# Editing an antibody Fv against the thioesterase YigI

The target was the medium/long-chain acyl-CoA thioesterase YigI from Alphaproteobacteria: MSLVKHEKLSPFVEFLGVEIVHQGDDRVATLLPPQTVLQNRKGDIHGGVLATLLDTTLGMAARGGMEEQAASSTLSLTVNYLSPARGELLCNARCVRRGRSIRFVEGQVTDNRGEVVATAIATFKVFATNNKSADRPRSGLVE

The starting Fv, numbered sequentially along each chain, was: VH: QVQLVQSGAEVRKPGASVKVSCKASGDSYIRYAYSWVRQAPGQGLEWMGSILPFFGIKAYAQKFQGRVTITADESTSTAYMELSSLRSEDTAIYYCARAELSSLAMDSWGKGTLVTVSS VL: DIQMTQSPSTLSASIGDRVTITCRASEGIKDRLAWYQQKPGKAPKLLIYKASSLQSGAPSRFSGSGSGTDFTLTISSLQPDDFATYYCQQSDSYPYTFGGGTKLEIK

Structure prediction before any mutation:
Amino acid sequence: MSLVKHEKLSPFVEFLGVEIVHQGDDRVATLLPPQTVLQNRKGDIHGGVLATLLDTTLGMAARGGMEEQAASSTLSLTVNYLSPARGELLCNARCVRRGRSIRFVEGQVTDNRGEVVATAIATFKVFATNNKSADRPRSGLVE
Amino acid sequence: QVQLVQSGAEVRKPGASVKVSCKASGDSYIRYAYSWVRQAPGQGLEWMGSILPFFGIKAYAQKFQGRVTITADESTSTAYMELSSLRSEDTAIYYCARAELSSLAMDSWGKGTLVTVSS
Amino acid sequence: DIQMTQSPSTLSASIGDRVTITCRASEGIKDRLAWYQQKPGKAPKLLIYKASSLQSGAPSRFSGSGSGTDFTLTISSLQPDDFATYYCQQSDSYPYTFGGGTKLEIK
Repeated sequence: MSLVKHEKLSPFVEFLGVEIVHQGDDRVATLLPPQTVLQNRKGDIHGGVLATLLDTTLGMAARGGMEEQAASSTLSLTVNYLSPARGELLCNARCVRRGRSIRFVEGQVTDNRGEVVATAIATFKVFATNNKSADRPRSGLVE
Repeated sequence: QVQLVQSGAEVRKPGASVKVSCKASGDSYIRYAYSWVRQAPGQGLEWMGSILPFFGIKAYAQKFQGRVTITADESTSTAYMELSSLRSEDTAIYYCARAELSSLAMDSWGKGTLVTVSS
Repeated sequence: DIQMTQSPSTLSASIGDRVTITCRASEGIKDRLAWYQQKPGKAPKLLIYKASSLQSGAPSRFSGSGSGTDFTLTISSLQPDDFATYYCQQSDSYPYTFGGGTKLEIK
């Protein structure tokens, strides 16, 4: 088993306050602490926040087992909003199919009442980006 | 408020297996990580692995991969750690501990289970 | 694996002293660090989580600081009850490694 360092989150995801609980080869779990700024006046968390949490978590699962520098792009994300979400959110995702360049992932969000408030399926294009600096010289390297 | 009650001391010969239990008393079982940490005599603390029952996720230190199995029984609020192919170096106190998911800091610890491996 | 280097390994101090113990990670771990106290024959006890947050029930004379790679546990005025070994632990990447410990001896 290859141990994976918890990855660095993008600025927007960090702004939302998403935290990584577990990142492994095929499963990822994240947590979003309760924050008033993310709620409507009834205390329900905005659906866009749920979608962002899912997109981030599913994307990490899509890159599971790949090298630290791997990248991905969301091709599709379908979210089913099952009920109003409240409080601390827990999200988990699993890569269900590993194509050569396309990854199929699924996940769900559970709120502080233990209710599944959203589910998602998604596809991601993955890139082995070890070629990010292949053109650059390393001590005496070309180009 | 939560108590982690571990099974009693064990003696084993090299090559055998041992299974240690850890029962959580109190309510909040499902939203925590449960970890196994060992301490050989006179030595420091070593994380072995964790189980996250809510997610059905297990993680193991690579050093123990293939020898350690961590399981949980939600109906009894009990976690288990089984270590196989025991060696004399596995003589240690084995602790279970509970951590909140947001910090992964172990805020509750069992009293430990001494496992002695000797010929 | 992320190495956690604690110093000093042993520290002698007098009651009333201000004591600092350091912990350095071999890679950045953000604030994902905890401090534990362990007395002989006992299980470890959590003092500090997320680098600087005091655990409920821990004495207020304990404080933690740092982020990234360099972290400090401070005891503002040493008490007899503080004789123990102190461990840091990171939870940023598996395996969740502990430091080697600092044994605090009271003169």

All structures and binding effects described here came from computation, not experiment.

## Step 1: Light-chain Tyr96 to Lys

Changing light-chain Tyr96 to Lys in CDR-L3 made the modelled interface deteriorate. The tyrosine had grazed target His6 and Val21, whereas lysine only brushed His6. A ring may have filled this space better than a flexible, charged chain, and tyrosine stayed.

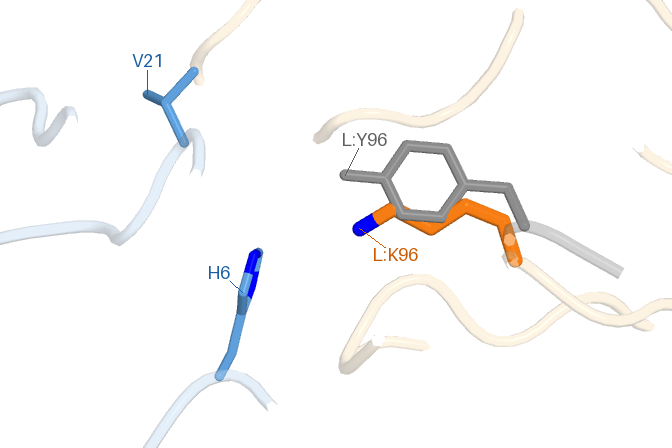
Light-chain Tyr96 (gray) to Lys (orange), with target His6 and Val21 (blue). Only one of the repeated predictions is pictured each time, with dashes for its possible hydrogen bonds; the text goes by what most predictions agree on, which may be fewer bonds.

## Step 2: Light-chain Tyr94 to Pro

With light-chain Tyr94 to Pro, the modelled interface deteriorated sharply. Tyrosine had rested against target Leu3 and His22 and hydrogen-bonded to His22, but the variant could not be placed reliably and was dropped. Proline lacks the aromatic ring and hydroxyl, and may also have distorted CDR-L3.

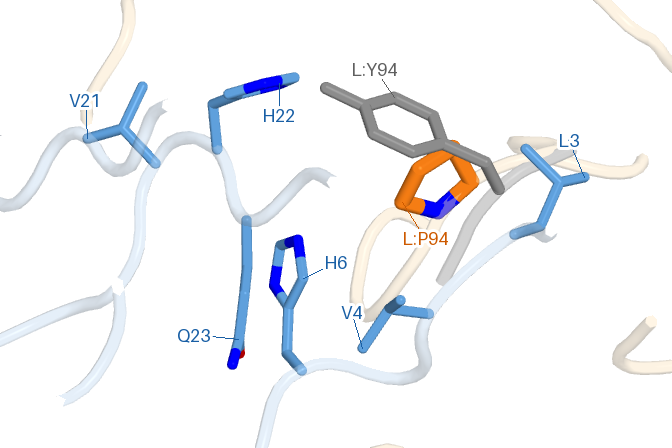
Light-chain Tyr94 to Pro, overlaid on the earlier pose, with target Leu3 and His22.

## Step 3: Light-chain Lys30 to Gln

The modelled interface improved with light-chain Lys30 to Gln in CDR-L1. Lysine had only skimmed target Glu7, while glutamine settled against target Lys8, perhaps because a neutral amide avoids repulsion between positive charges. Light-chain Asp92 also gained a salt bridge to target Lys5, although light-chain Tyr94 left target Leu3. This became the best design so far.

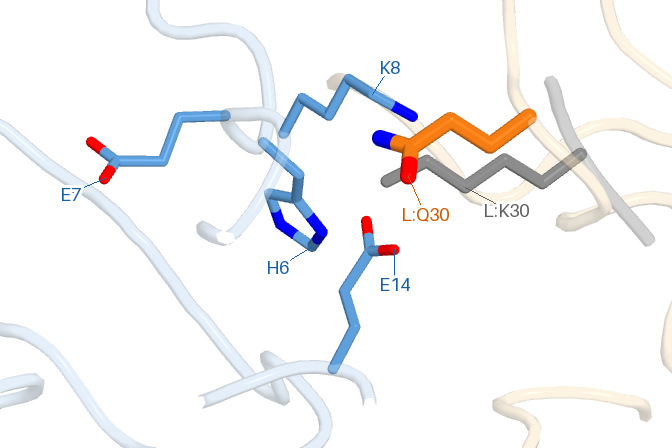
Light-chain Lys30 to Gln, with target Glu7 and Lys8.

## Step 4: Heavy-chain Leu101 to Gly

Heavy-chain Leu101 to Gly, in CDR-H3, caused a large deterioration in the modelled interface. Leucine had covered target Val21 and Leu90; glycine made only faint contact with target Leu31. A new hydrogen bond from heavy-chain Ser102 to target Glu19 apparently could not replace that hydrophobic packing. Leucine was retained.

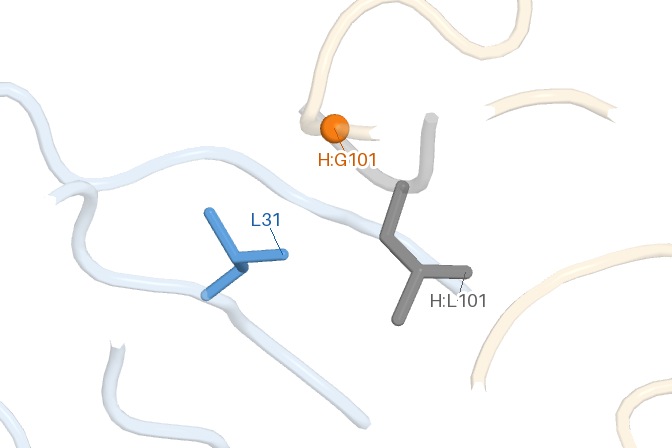
Heavy-chain Leu101 to Gly, with target Leu31 and the old binder overlaid on the new pose.

## Step 5: Heavy-chain Leu101 to Ile, light-chain Arg32 to Leu and Pro95 to Ser

When heavy-chain Leu101 to Ile was combined with light-chain Arg32 to Leu and Pro95 to Ser, the modelled interface deteriorated greatly. Previously, Leu101 had lain against target Val21 and Leu90, Arg32 had hydrogen-bonded to the backbone of target His6, and Pro95 had lacked a steady partner. No dependable pose emerged and no single edit could be blamed; all were discarded.

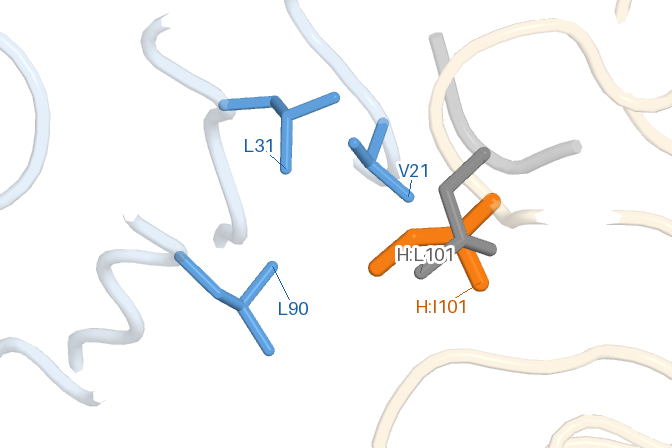
Heavy-chain Leu101 to Ile, with target Val21, Leu31 and Leu90.

## Step 6: Heavy-chain Ile57 to Ala

After heavy-chain Ile57 to Ala in CDR-H2, the modelled interface deteriorated severely. Alanine still met target His22, but the pose shifted, separating heavy-chain Phe54 from target Thr110 and heavy-chain Ser102 from target Leu31. The bulkier isoleucine, which was kept, may have braced the binder's orientation.

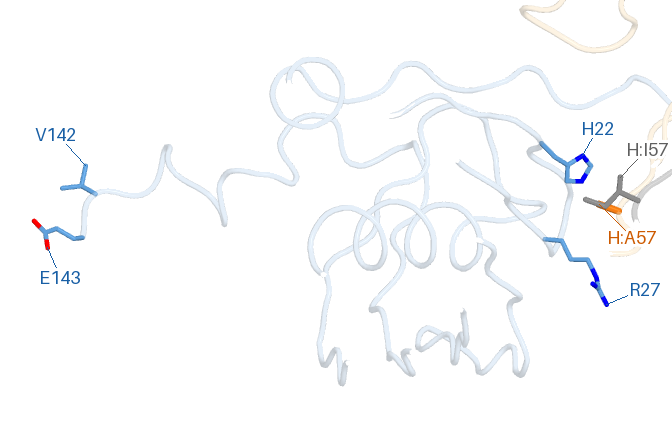
Heavy-chain Ile57 to Ala, with target His22 and Arg27.

## Step 7: Heavy-chain Ala59 to Gly

Heavy-chain Ala59 to Gly left the modelled interface essentially unchanged. This CDR-H2 position lost a marginal contact with target Leu141. Contacts gained elsewhere, including a backbone hydrogen bond between light-chain Tyr94 and target Val4, brought no net benefit, so the edit was not adopted.

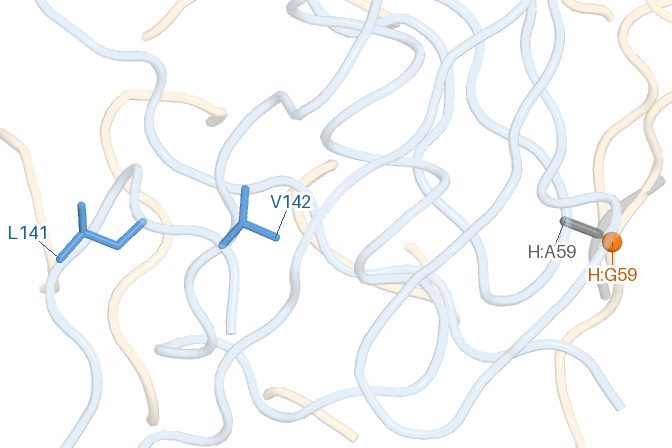
Heavy-chain Ala59 to Gly, with target Leu141 and Val142.

## Step 8: Heavy-chain Arg31 to Trp

The modelled interface deteriorated steeply with heavy-chain Arg31 to Trp in CDR-H1. Arginine had formed a salt bridge with target Glu88, leaned on Leu90 and hydrogen-bonded to the Asp111 backbone. Tryptophan lay against target Leu90, Asp111 and Asn112, but its broad ring probably could not compensate for the missing charge pair. Arginine remained.

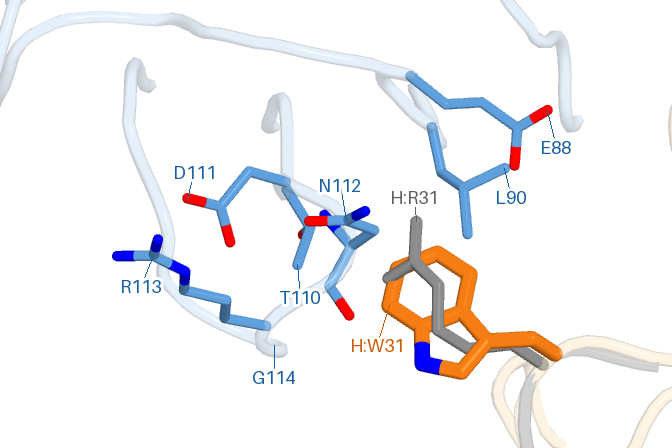
Heavy-chain Arg31 to Trp, with target Glu88, Leu90, Asp111 and Asn112.

## Step 9: Heavy-chain Phe55 to Ser

On changing heavy-chain Phe55 to Ser in CDR-H2, the modelled interface deteriorated. Its backbone hydrogen bond to target Arg27 survived, but packing against target Ala29, Leu90 and Asn92 vanished. Serine was presumably too small and polar for this patch, and was set aside.

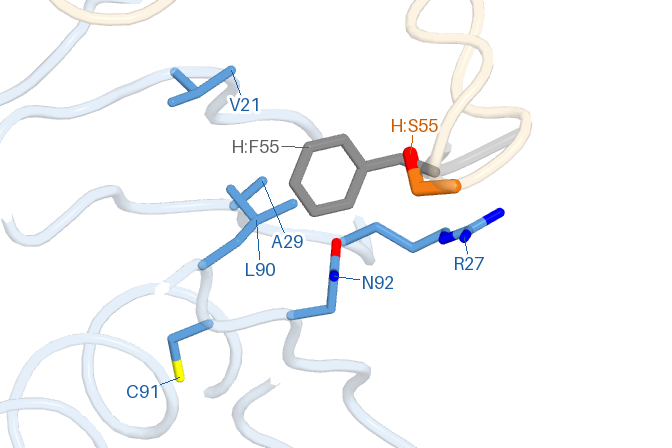
Heavy-chain Phe55 to Ser, with target Arg27, Ala29, Leu90 and Asn92.

## Step 10: Light-chain Asp92 to Asn

Light-chain Asp92 to Asn, in CDR-L3, improved the modelled interface and was carried forward. Asparagine preserved the backbone-to-backbone hydrogen bond with target His6 but gave up the salt bridge to target Lys5, which also lost its bond to light-chain Gly28. These contacts did not explain the gain.

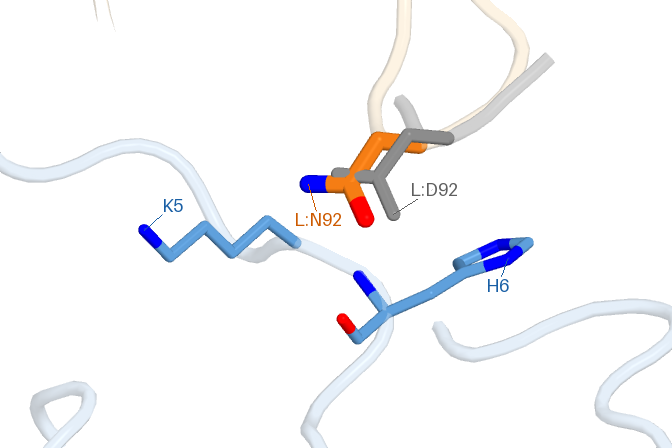
Light-chain Asp92 to Asn, with target Lys5 and His6.

## Step 11: Heavy-chain Arg31 to Tyr and Ser102 to Ile, light-chain Gly28 to Glu

Together, heavy-chain Arg31 to Tyr and Ser102 to Ile and light-chain Gly28 to Glu made the modelled interface deteriorate, and none was kept. Tyr31 held on to target Leu90 but lost the Glu88 salt bridge. Ile102 touched target Pro33 as well as Leu31, while position 28 still had no stable contact. The lost charge pair echoed step 8, though the combination left the cause uncertain.

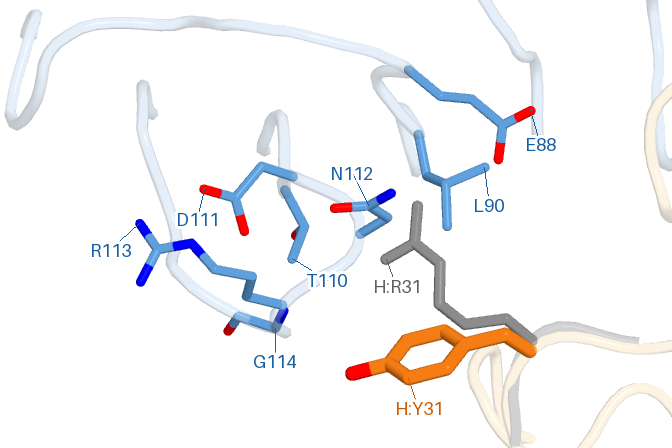
Heavy-chain Arg31 to Tyr, with target Glu88, Leu90 and Gly114.

## Step 12: Heavy-chain Phe54 to His and Gly56 to Arg, light-chain Ser93 to Ala

With heavy-chain Phe54 to His and Gly56 to Arg, plus light-chain Ser93 to Ala, the modelled interface improved. His54 maintained ring packing against target Leu90 and Thr110, and Ala93 stayed against target Lys5. Arg56 hydrogen-bonded through its backbone to target Arg27, which glycine had by then only grazed. All three entered the best design so far, their individual contributions unresolved.

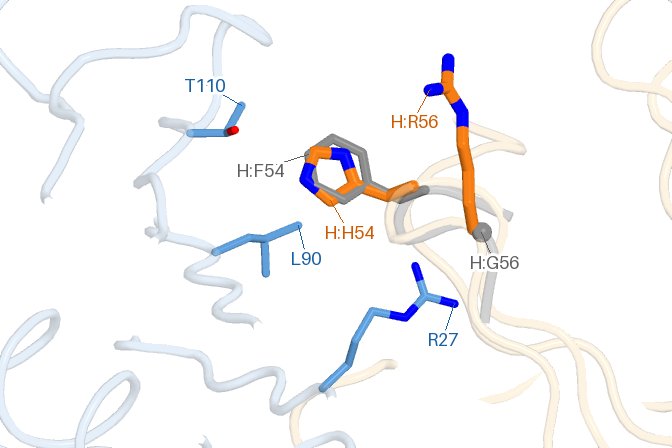
Heavy-chain Phe54 to His and Gly56 to Arg, with target Arg27, Leu90 and Thr110.

## Step 13: Light-chain Ser91 to Asn

The modelled interface held roughly steady after light-chain Ser91 to Asn. Both versions of this CDR-L3 residue scarcely reached target His6, so the amide seemed to add nothing. Serine stayed.

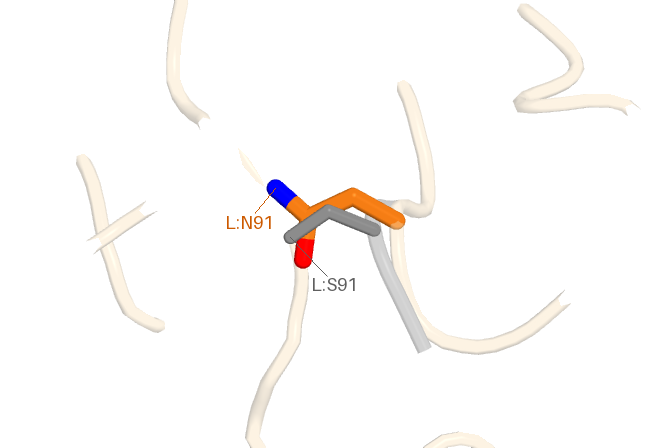
Light-chain Ser91 to Asn, with no target residue near enough to draw.

## Step 14: Heavy-chain Phe55 to His

Heavy-chain Phe55 to His brought a deterioration in the modelled interface and was rejected. Histidine still covered target Ala29, Leu90 and Asn92, but its backbone no longer bonded to target Arg27. Taken with step 9, this suggested that the patch preferred a large nonpolar ring.

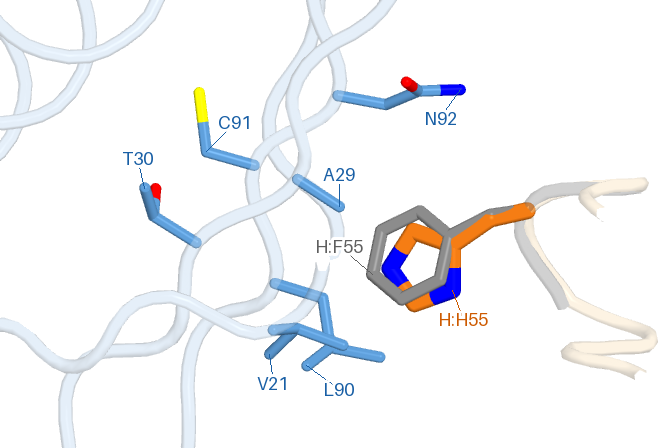
Heavy-chain Phe55 to His, with target Ala29, Leu90 and Asn92.

## Step 15: Light-chain Arg32 to Lys

Following light-chain Arg32 to Lys in CDR-L1, the modelled interface improved, and the edit was kept. Both residues lay against target His6, but the hydrogen bond moved from that residue's backbone to its side chain. Lysine may have fitted the same positive charge more comfortably beside the ring.

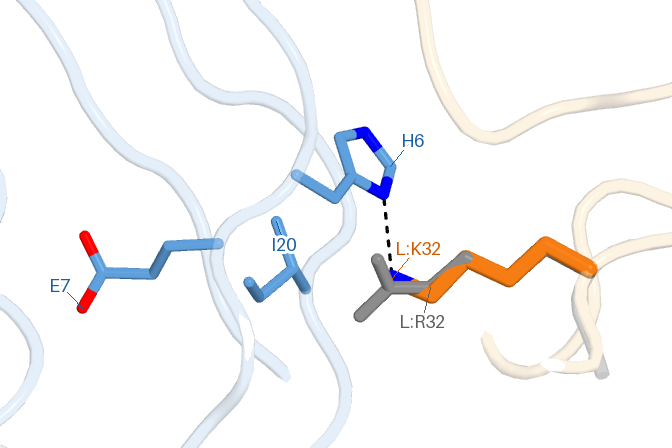
Light-chain Arg32 to Lys, with target His6, Glu7 and Ile20.

## Step 16: Heavy-chain His54 to Trp, Arg56 to Asp and Ile57 to Gln

Combining heavy-chain His54 to Trp, Arg56 to Asp and Ile57 to Gln made the modelled interface deteriorate drastically. Position 54 moved from target Leu90 and Thr110 to Arg27, Asn92 and Ala93. Asp56 lost the bond to target Arg27, while Gln57 added a hydrogen bond to target His22. The pose shifted, and heavy-chain Phe55 came away from target Leu90 and Asn92. That displacement probably outweighed the new contacts, though no edit was isolated as its cause. The set was dropped.

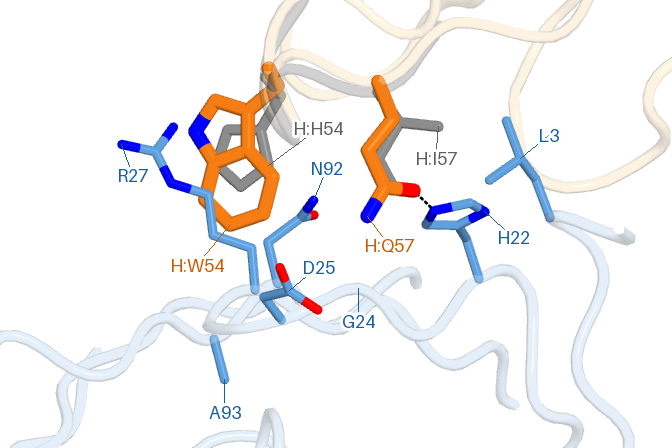
Heavy-chain His54 to Trp and Ile57 to Gln, with target His22, Arg27 and Asn92 and the old binder overlaid on the new pose.

## The final design and what the target wants

The best design overall came from step 15, and its confidently modelled interface was greatly improved over the start. It carried heavy-chain Phe54 to His and Gly56 to Arg, with light-chain Lys30 to Gln, Arg32 to Lys, Asp92 to Asn and Ser93 to Ala.

Its sequence was: VH: QVQLVQSGAEVRKPGASVKVSCKASGDSYIRYAYSWVRQAPGQGLEWMGSILPHFRIKAYAQKFQGRVTITADESTSTAYMELSSLRSEDTAIYYCARAELSSLAMDSWGKGTLVTVSS VL: DIQMTQSPSTLSASIGDRVTITCRASEGIQDKLAWYQQKPGKAPKLLIYKASSLQSGAPSRFSGSGSGTDFTLTISSLQPDDFATYYCQQSNAYPYTFGGGTKLEIK

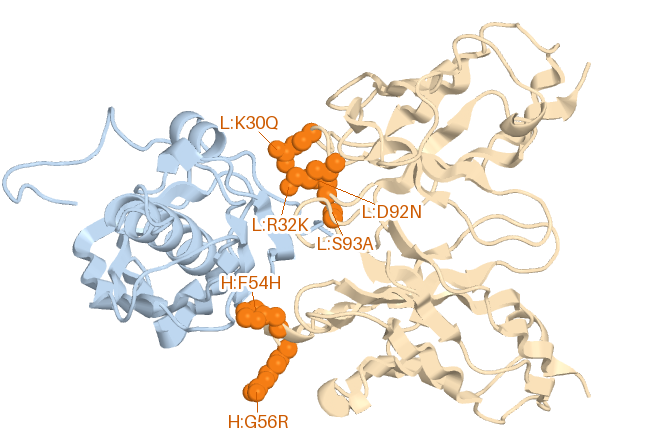
The final complex, with the target pale blue, the binder pale orange and side chains changed from the start as orange spheres.

The predictions favored hydrophobic cover over the target's strands: heavy-chain Leu101 on target Val21 and Leu90, heavy-chain Phe55 on target Ala29, Leu90 and Asn92, and heavy-chain Ile57 on target His22. Beside this patch they favored a positive charge, heavy-chain Arg31, paired with target Glu88, while heavy-chain position 54 accepted phenylalanine or histidine.

Along the target's N-terminal loop, they favored neutral amides at light-chain positions 30 and 92, and light-chain Lys32 against target His6. Nearby, the light-chain tyrosines at 94 and 96 fared better than their replacements. The predictions argued against shrinking the hydrophobic anchors or making them polar, trading heavy-chain Arg31 for an aromatic ring, putting proline at light-chain position 94, and reshaping CDR-H2 enough to move the binder.